# An antibody Fv interface with ribosomal protein uS15

Target, small ribosomal subunit protein uS15: MYLTSEKKEEIFSKHGKGKNDTGSAEGQIALFTHRIAHLSEHLKTNRKDYNTERSLVMLVGKRRSLLDYLMKKDIIRYRAIVKELGLRK

Starting antibody Fv: VH: QVQLVQSGAEVKKPGASVKVSCKASGYTFTSYYMNWVRQAPGQGLEWMGDIFVLVGLKQYDKKFQGRVTMTRDTSISTAYMELSRLRSDDTAVYYCARRPPGGTGESGFDVWGQGTTVTVSS VL: DIQMTQSPSFLSASVGDRVTITCRASQGISNKLAWYQQKPEKAPKRLIYAASNLESGVPSRFSGSGSGTEFTLTISSLQPEDFATYYCQQDYSSKSTFGQGTKLEIK

In silico complex, binder last:
Amino acid sequence: MYLTSEKKEEIFSKHGKGKNDTGSAEGQIALFTHRIAHLSEHLKTNRKDYNTERSLVMLVGKRRSLLDYLMKKDIIRYRAIVKELGLRK
Amino acid sequence: QVQLVQSGAEVKKPGASVKVSCKASGYTFTSYYMNWVRQAPGQGLEWMGDIFVLVGLKQYDKKFQGRVTMTRDTSISTAYMELSRLRSDDTAVYYCARRPPGGTGESGFDVWGQGTTVTVSS
Amino acid sequence: DIQMTQSPSFLSASVGDRVTITCRASQGISNKLAWYQQKPEKAPKRLIYAASNLESGVPSRFSGSGSGTEFTLTISSLQPEDFATYYCQQDYSSKSTFGQGTKLEIK
């Protein structure tokens, strides 16, 4: 159970505008980053799990869309979340 | 139209490092694994490792663990293989090769680079 | 690691001959096998994937069969351009491995 309600609340409290701020771009970017990291760890020992590969493609695409949106809307917020989550590459 | 174009031939001394580049074009670079395979003169194909380009997840054959580093730069659609502490028996042609996305029912590598000759001599 | 053993290592044949190359895996690999052709000074070219699926643009005289641990590549009527080295590859385990190769020479 890698993404519980408690973990979601922790992520949104840390990166969003509060634990009930599930709609903020920063909160959603942080959630996708957590899920991407978790599924990437899974692939290290399960390299032929094609369902996980497909999930990673979708999650990275969704995060990129939100990052692009945030970059256009507010470059200062974009730079802050990219730095906070270590998304430089 | 799909291409993998590798950097040019290299001549190195024992103990040095070499970094071979592989520039991809004509497809979605991040959706594929990039593999590195070498072939010593007159010998067969030897798999060295791969990288899942999307997330940078790497795996190396045990023979090269500790000497090889596989990386990529998605902004220029380029994969890299660096081999350190070179020995004369590292003299080979080094290929990059892509593996189709999972779930396609495929196996093996459908597109290969042209190869990069690395010669290690004193 | 999964070892792939090809036989024969060398094969001498005439144009028009039927040629069979065998690849044996040290454990079951389902159908996760590919066949490659390599000509001198060239990169390998995938001929067959998933044991039996012919790559687009590869002549129909090439065919693959097998599953589990034993696989064959067959050339039904050898042509002059088919003289090359052939490799099998397992893509079943996380680490891929190749057979040692079969050099096909003109008799």

Binder residues carry the prefix H: (heavy chain) or L: (light chain), and unprefixed residues belong to the target. Numbering is sequential along each chain. All structures and binding outcomes were predictions from modeled interfaces, not measurements.

The site combined hydrophobic helical residues (I36, L43, L56, V57, V60), more polar helical neighbors (S40, K44, T45, Y50, E53, R54) and a loop (N46, R47, K48). In the starting CDR-H2, H:L54 lay against L56, V57 and V60, H:L57 against L43 and K44, and H:F52 against L43 and E53. H:Y33 of CDR-H1 hydrogen-bonded to E53. At the loop, H:D50 formed a salt bridge with R47, as did L:D91 with K48.

Each candidate was made from, and compared with, the best design so far, called the incumbent.

## The surface around L43 and E53

The H:F52M, H:R99T and H:G103S candidate was predicted to bind about as well as the starting design, which remained the incumbent. Methionine rested on L56 instead of L43 and E53, while H:L54 lost L56. In CDR-H3, threonine removed a positive charge near K48, and serine grazed R54. H:Y33 and the H:L57 backbone gained contact with R47, so gains and losses may have canceled.

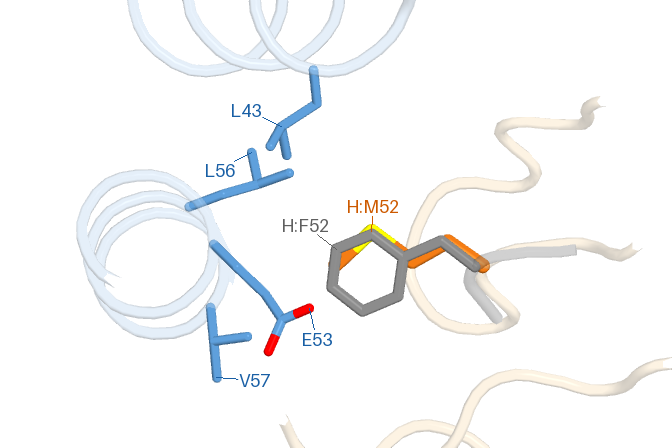
H:F52M with L43, E53, L56 and V57, showing the old side chain in gray, the new one in orange and target residues in blue. In every panel, a dashed line is a polar contact in that particular model; some don't hold up in repeat predictions, and the text doesn't count them.

Relative to the incumbent, H:F52W, H:R99I and H:G103P made the predicted interaction weaker. Tryptophan kept the phenylalanine's partners and also reached L56 and V57, while H:L54 again lost L56. Proline settled against Y50, and isoleucine had no lasting partner. The contacts did not explain the decline, but broader packing was evidently no guarantee of improvement.

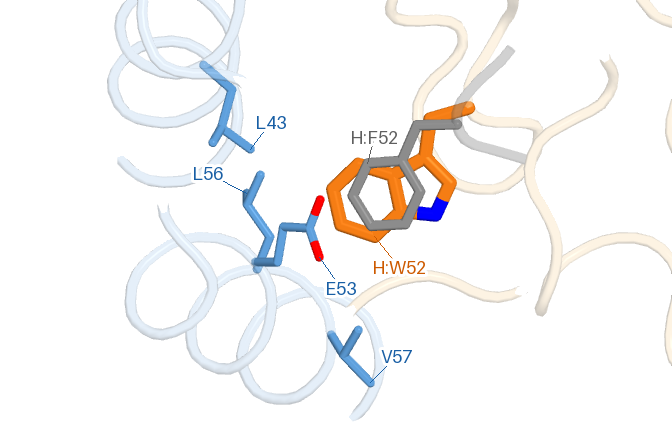
H:F52W beside target residues L43, E53, L56 and V57.

With H:Y33H, H:F52L and L:N53S, modeled binding was about as strong as in the incumbent, which was retained. Histidine preserved both the hydrogen bond and the packing with E53. The smaller leucine only brushed L43, E53 and L56, while the H:L57 backbone gained a hydrogen bond to R47, possibly compensating. Position L:53, in CDR-L2, made no stable contact in either form.

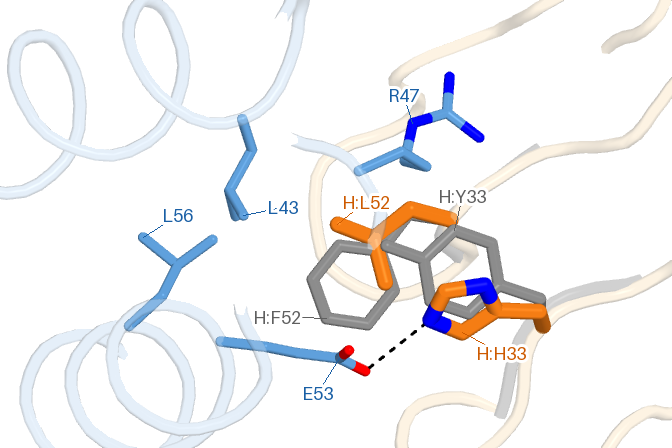
H:F52L and H:Y33H with L43, R47, E53 and L56.

Under H:Y33R, H:G102Q and H:G103V, predicted affinity fell sharply. The candidate could not be placed reliably on the target, leaving its contacts unknown. It had lost the tyrosine that bonded to E53 and both CDR-H3 glycines near Y50. Glycine permits backbone shapes that other residues resist, but no single mutation could be blamed.

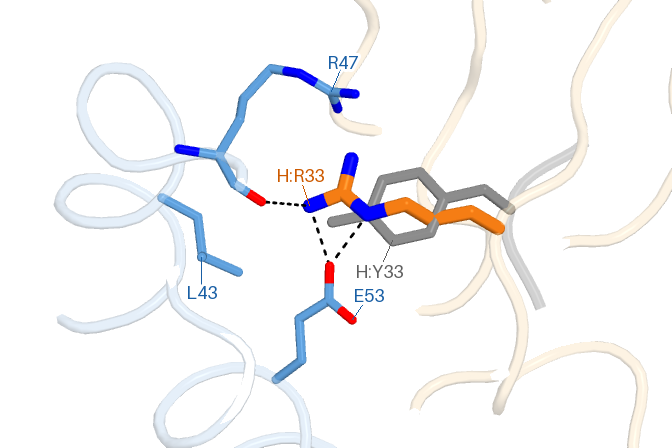
H:Y33R with target residues L43, R47 and E53.

## CDR-H2 and the edge at K48 and Y50

The H:L57Y, H:K58Q and H:G102L candidate was expected to bind far worse than the incumbent. No dependable pose emerged. H:K58 and H:G102 had only skimmed the target, whereas H:L57 had been seated against L43 and K44. A tyrosine ring may have been too bulky there, although the accompanying mutations could also have contributed.

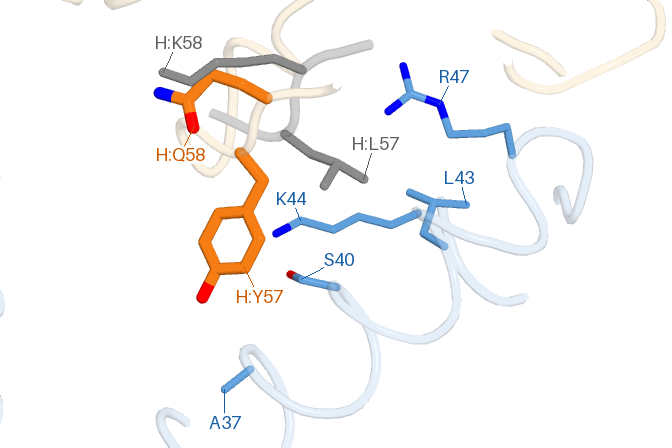
H:L57Y and H:K58Q with A37, S40, L43, K44 and R47.

Compared with the incumbent, H:Y33R, H:G102N and L:Y92G weakened the computed interaction. Arginine formed a salt bridge with E53, and asparagine hydrogen-bonded to E53 and lay against Y50. Both also bonded to the R47 backbone, while position L:92 still grazed K48. However, the arginine brought its positive charge close to R47. That repulsion, or the cost of stripping water from polar groups, may have outweighed the new bonds.

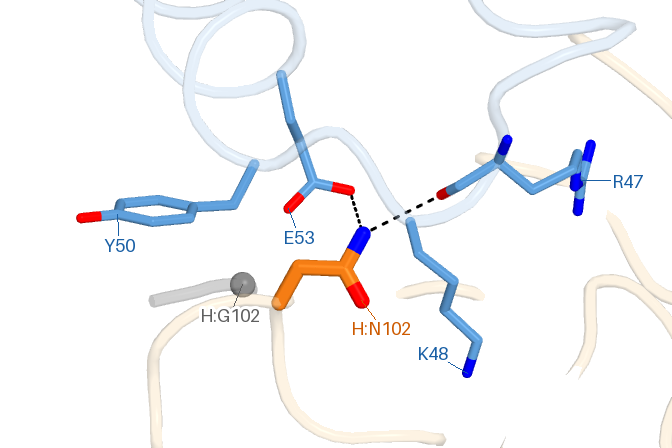
H:G102N among R47, K48, Y50 and E53.

In the H:L54F, H:L57I and H:S107G candidate, predicted binding was much weaker than in the incumbent. Its placement was too uncertain to assign contacts. H:S107 had had no regular partner, but both leucines had covered hydrophobic helical surface. The replacements were also nonpolar, suggesting that shape mattered, perhaps through a poor fit of phenylalanine against L56, V57 and V60.

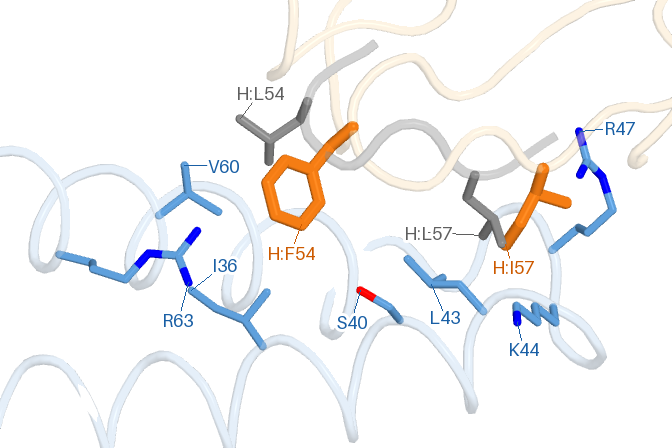
H:L54F and H:L57I with I36, S40, L43, K44, R47, V60 and R63.

Under H:L54H, H:G102S and L:S93G, computed affinity moved downward. Histidine stayed against V57 and V60 and bonded to the V57 backbone, but lost L56, which H:F52 picked up. Serine hydrogen-bonded to E53 and the K48 backbone, and the backbones of L:G93 and H:L57 bonded to K48 and R47, respectively. These additions may not have repaid the cost of putting a polar ring on a hydrophobic patch.

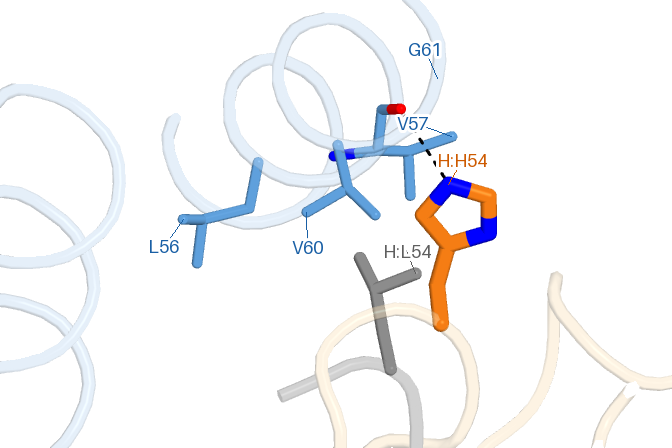
H:L54H beside L56, V57, V60 and G61.

The H:R99Q, L:Y92F and L:S93G candidate bound about equally in the model and was not carried forward. Glutamine replaced the like-charge pairing with K48 by a hydrogen bond, while both CDR-L3 positions lost their faint contact with that lysine. Relieving the apparent repulsion was either worth little or offset by the light-chain mutations.

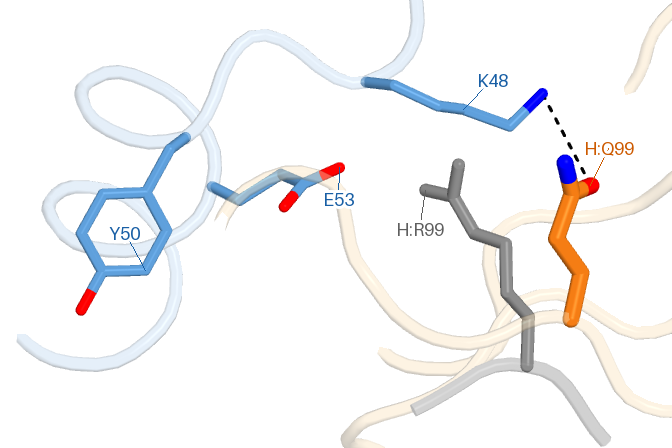
H:R99Q with target residues K48, Y50 and E53.

## The hydrophobic face of the helices

Relative to the incumbent, H:D50E, H:L54K and L:S94K made the modeled interaction weaker. Glutamate maintained the salt bridge with R47, but H:K54 kept only V57 of the leucine's partners, and L:K94 traded packing on R47 for glancing contact with K44 and R47. The pose shifted, bringing H:F52 onto V57, H:V55 onto V60 and H:L57 onto S40. Lysine plausibly suited neither location, one being nonpolar and the other already positive.

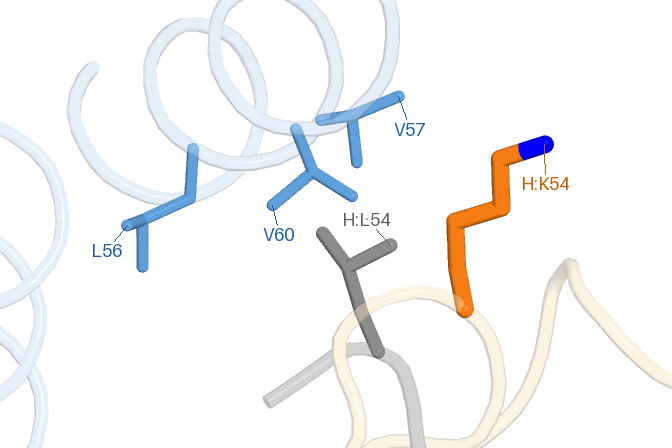
H:L54K with target residues L56, V57 and V60.

With H:F52V, H:L57D and H:R99H, predicted binding was far weaker than in the incumbent. The model gave no trustworthy arrangement of the complex. H:F52 and H:L57 had both covered L43, so shrinking one and charging the other may have disrupted that packing. Losing H:R99 seemed a less likely cause, since earlier candidates had replaced it without a net penalty.

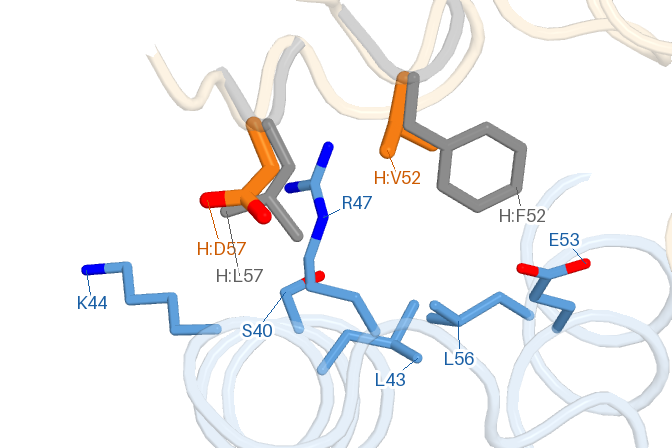
H:L57D and H:F52V, overlaid on the incumbent's pose, with S40, L43, K44, R47, E53 and L56.

Under H:L54R, H:L57Y and L:Y92K, expected affinity dropped steeply. New contacts could not be established with confidence. In the incumbent's geometry, arginine would have faced the hydrophobic patch around V57, tyrosine would have taken the leucine's place at L43, and lysine would have approached K48. Each was a plausible mismatch.

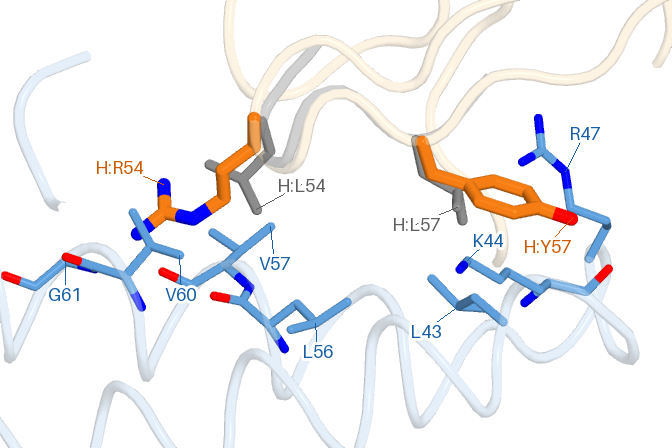
H:L57Y and H:L54R, overlaid on the incumbent's pose, with L43, K44, R47, L56, V57, V60 and G61.

The H:L54M, H:L57F and H:R99Q candidate was predicted to bind much worse. It too lacked a reliable pose. Because H:R99Q had appeared in a neutral candidate, suspicion fell on the leucine replacements. Flexible methionine and flat phenylalanine preserved hydrophobic character, but together apparently failed to reproduce the fit of the branched side chains against the helices.

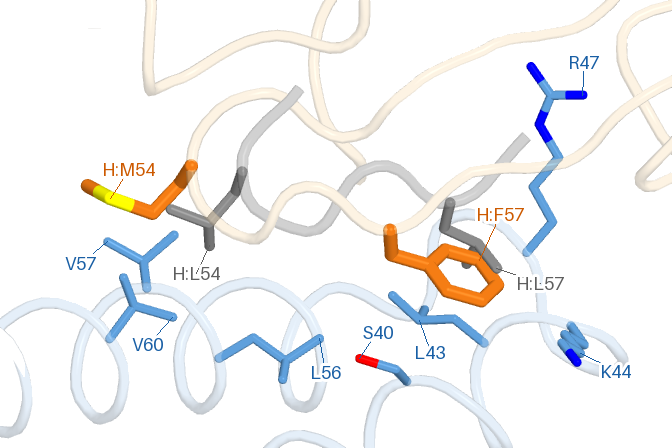
H:L57F and H:L54M with S40, L43, K44, R47, L56, V57 and V60.

## The R47 loop and its surroundings

Relative to the incumbent, H:L57I, H:T104P and L:S94N made the predicted interaction stronger, and this candidate became the incumbent. Isoleucine retained L43 and K44, packed against R47 and bonded to it through its own backbone. Asparagine kept the serine's contact with R47 and added hydrogen bonds to the T45 and R47 backbones. Position H:104 had no consistent partner before or after.

Nearby, H:Y33 moved its hydrogen bond from E53 to the R47 backbone, and H:F52 lost E53. A backbone bond to K48 passed from L:D91 to L:S93, and H:R99 packed against that lysine. A closer hold on the loop, helped by the reach of asparagine's amide, was a plausible explanation, though no mutation was isolated. H:L57I had also appeared in a much poorer candidate, so its company mattered.

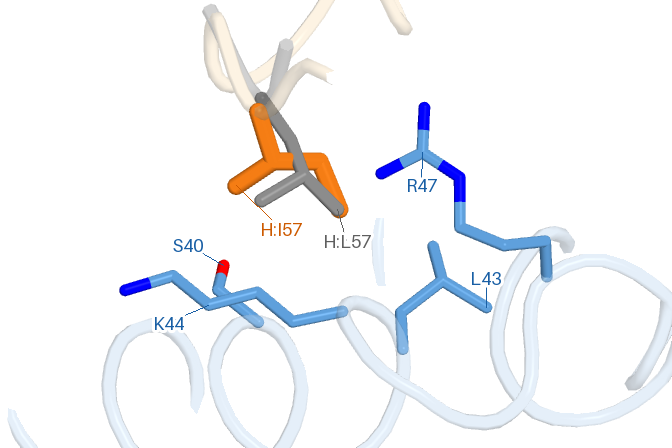
H:L57I beside S40, L43, K44 and R47.

In the H:Y33V, H:D50R and H:F52H candidate, computed binding was far weaker than in the new incumbent. No credible pose was obtained. The charge reversal replaced the salt-bridge partner of R47 with a residue likely to repel it. Valine could not supply the tyrosine's hydrogen bond to the R47 backbone, and histidine offered L43 a more polar neighbor.

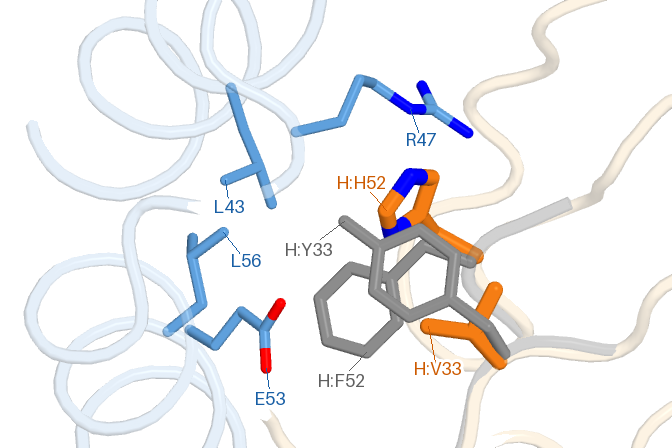
H:F52H and H:Y33V, overlaid on the incumbent's pose, with L43, R47, E53 and L56.

Under H:Y33H, H:I57L and H:G105N, predicted affinity moved upward, and all three mutations were kept. Histidine hydrogen-bonded to E53, whereas tyrosine had packed there and bonded to the R47 backbone. The restored leucine kept all the isoleucine's contacts, and position H:105 remained without a stable partner. H:F52 regained E53 and the H:K58 backbone bonded to R47, although the H:R99 charge again lay near K48. Engaging E53 and the loop together may have helped, but H:Y33H had earlier been part of a neutral candidate and could not take sole credit.

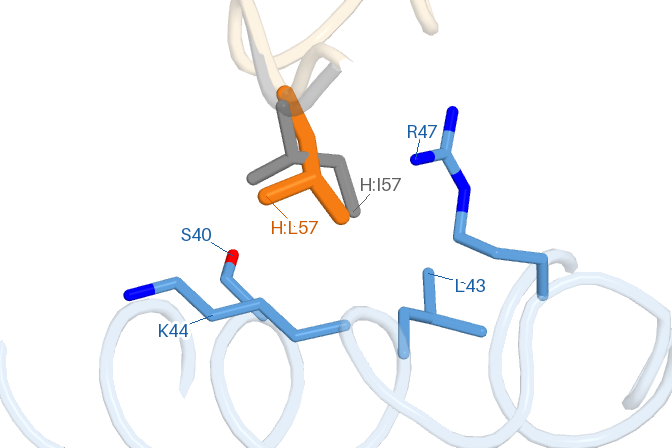
H:I57L beside S40, L43, K44 and R47.

## The whole interface

That candidate was the best design overall: VH: QVQLVQSGAEVKKPGASVKVSCKASGYTFTSYHMNWVRQAPGQGLEWMGDIFVLVGLKQYDKKFQGRVTMTRDTSISTAYMELSRLRSDDTAVYYCARRPPGGPNESGFDVWGQGTTVTVSS VL: DIQMTQSPSFLSASVGDRVTITCRASQGISNKLAWYQQKPEKAPKRLIYAASNLESGVPSRFSGSGSGTEFTLTISSLQPEDFATYYCQQDYSNKSTFGQGTKLEIK

It carried H:Y33H, H:T104P, H:G105N and L:S94N and was predicted to bind far better than the start, with moderate confidence in the modeled interface. In this complex, H:P104 also rested against Y50, and the H:G102 backbone bonded to E53.

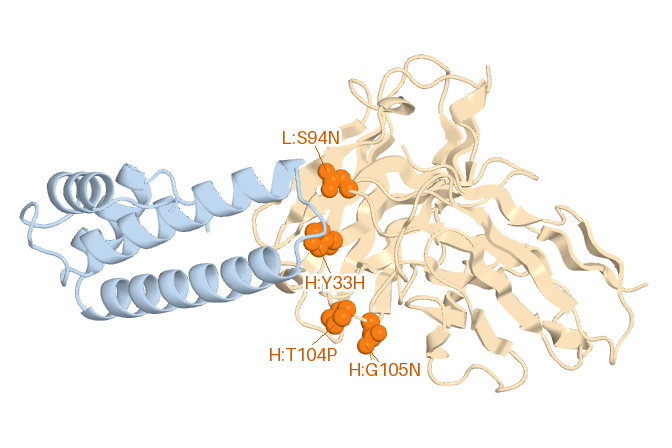
The final complex, with the target in pale blue, the binder in pale orange and side chains that differ from the start as orange spheres.

On the helices, the predictions favored branched aliphatic side chains: leucine at H:54 for L56, V57 and V60, and leucine or isoleucine at H:57 for L43, K44 and R47. Beside them, they favored phenylalanine at H:52, though methionine and leucine appeared tolerable, and histidine or tyrosine at H:33 near E53. At the basic loop, the favored designs kept acidic H:D50 and L:D91 opposite R47 and K48, with asparagine at L:94 bonding to the target backbone.

Because mutations came in groups, the features to avoid remained inferences. The predictions disfavored every candidate that replaced H:L54 or H:G102, put an aromatic or acidic residue at H:57, or added positive charge near R47 and K48. Extra hydrogen bonds did not rescue such candidates, and predicted gains came only where the aliphatic packing on the helices was preserved.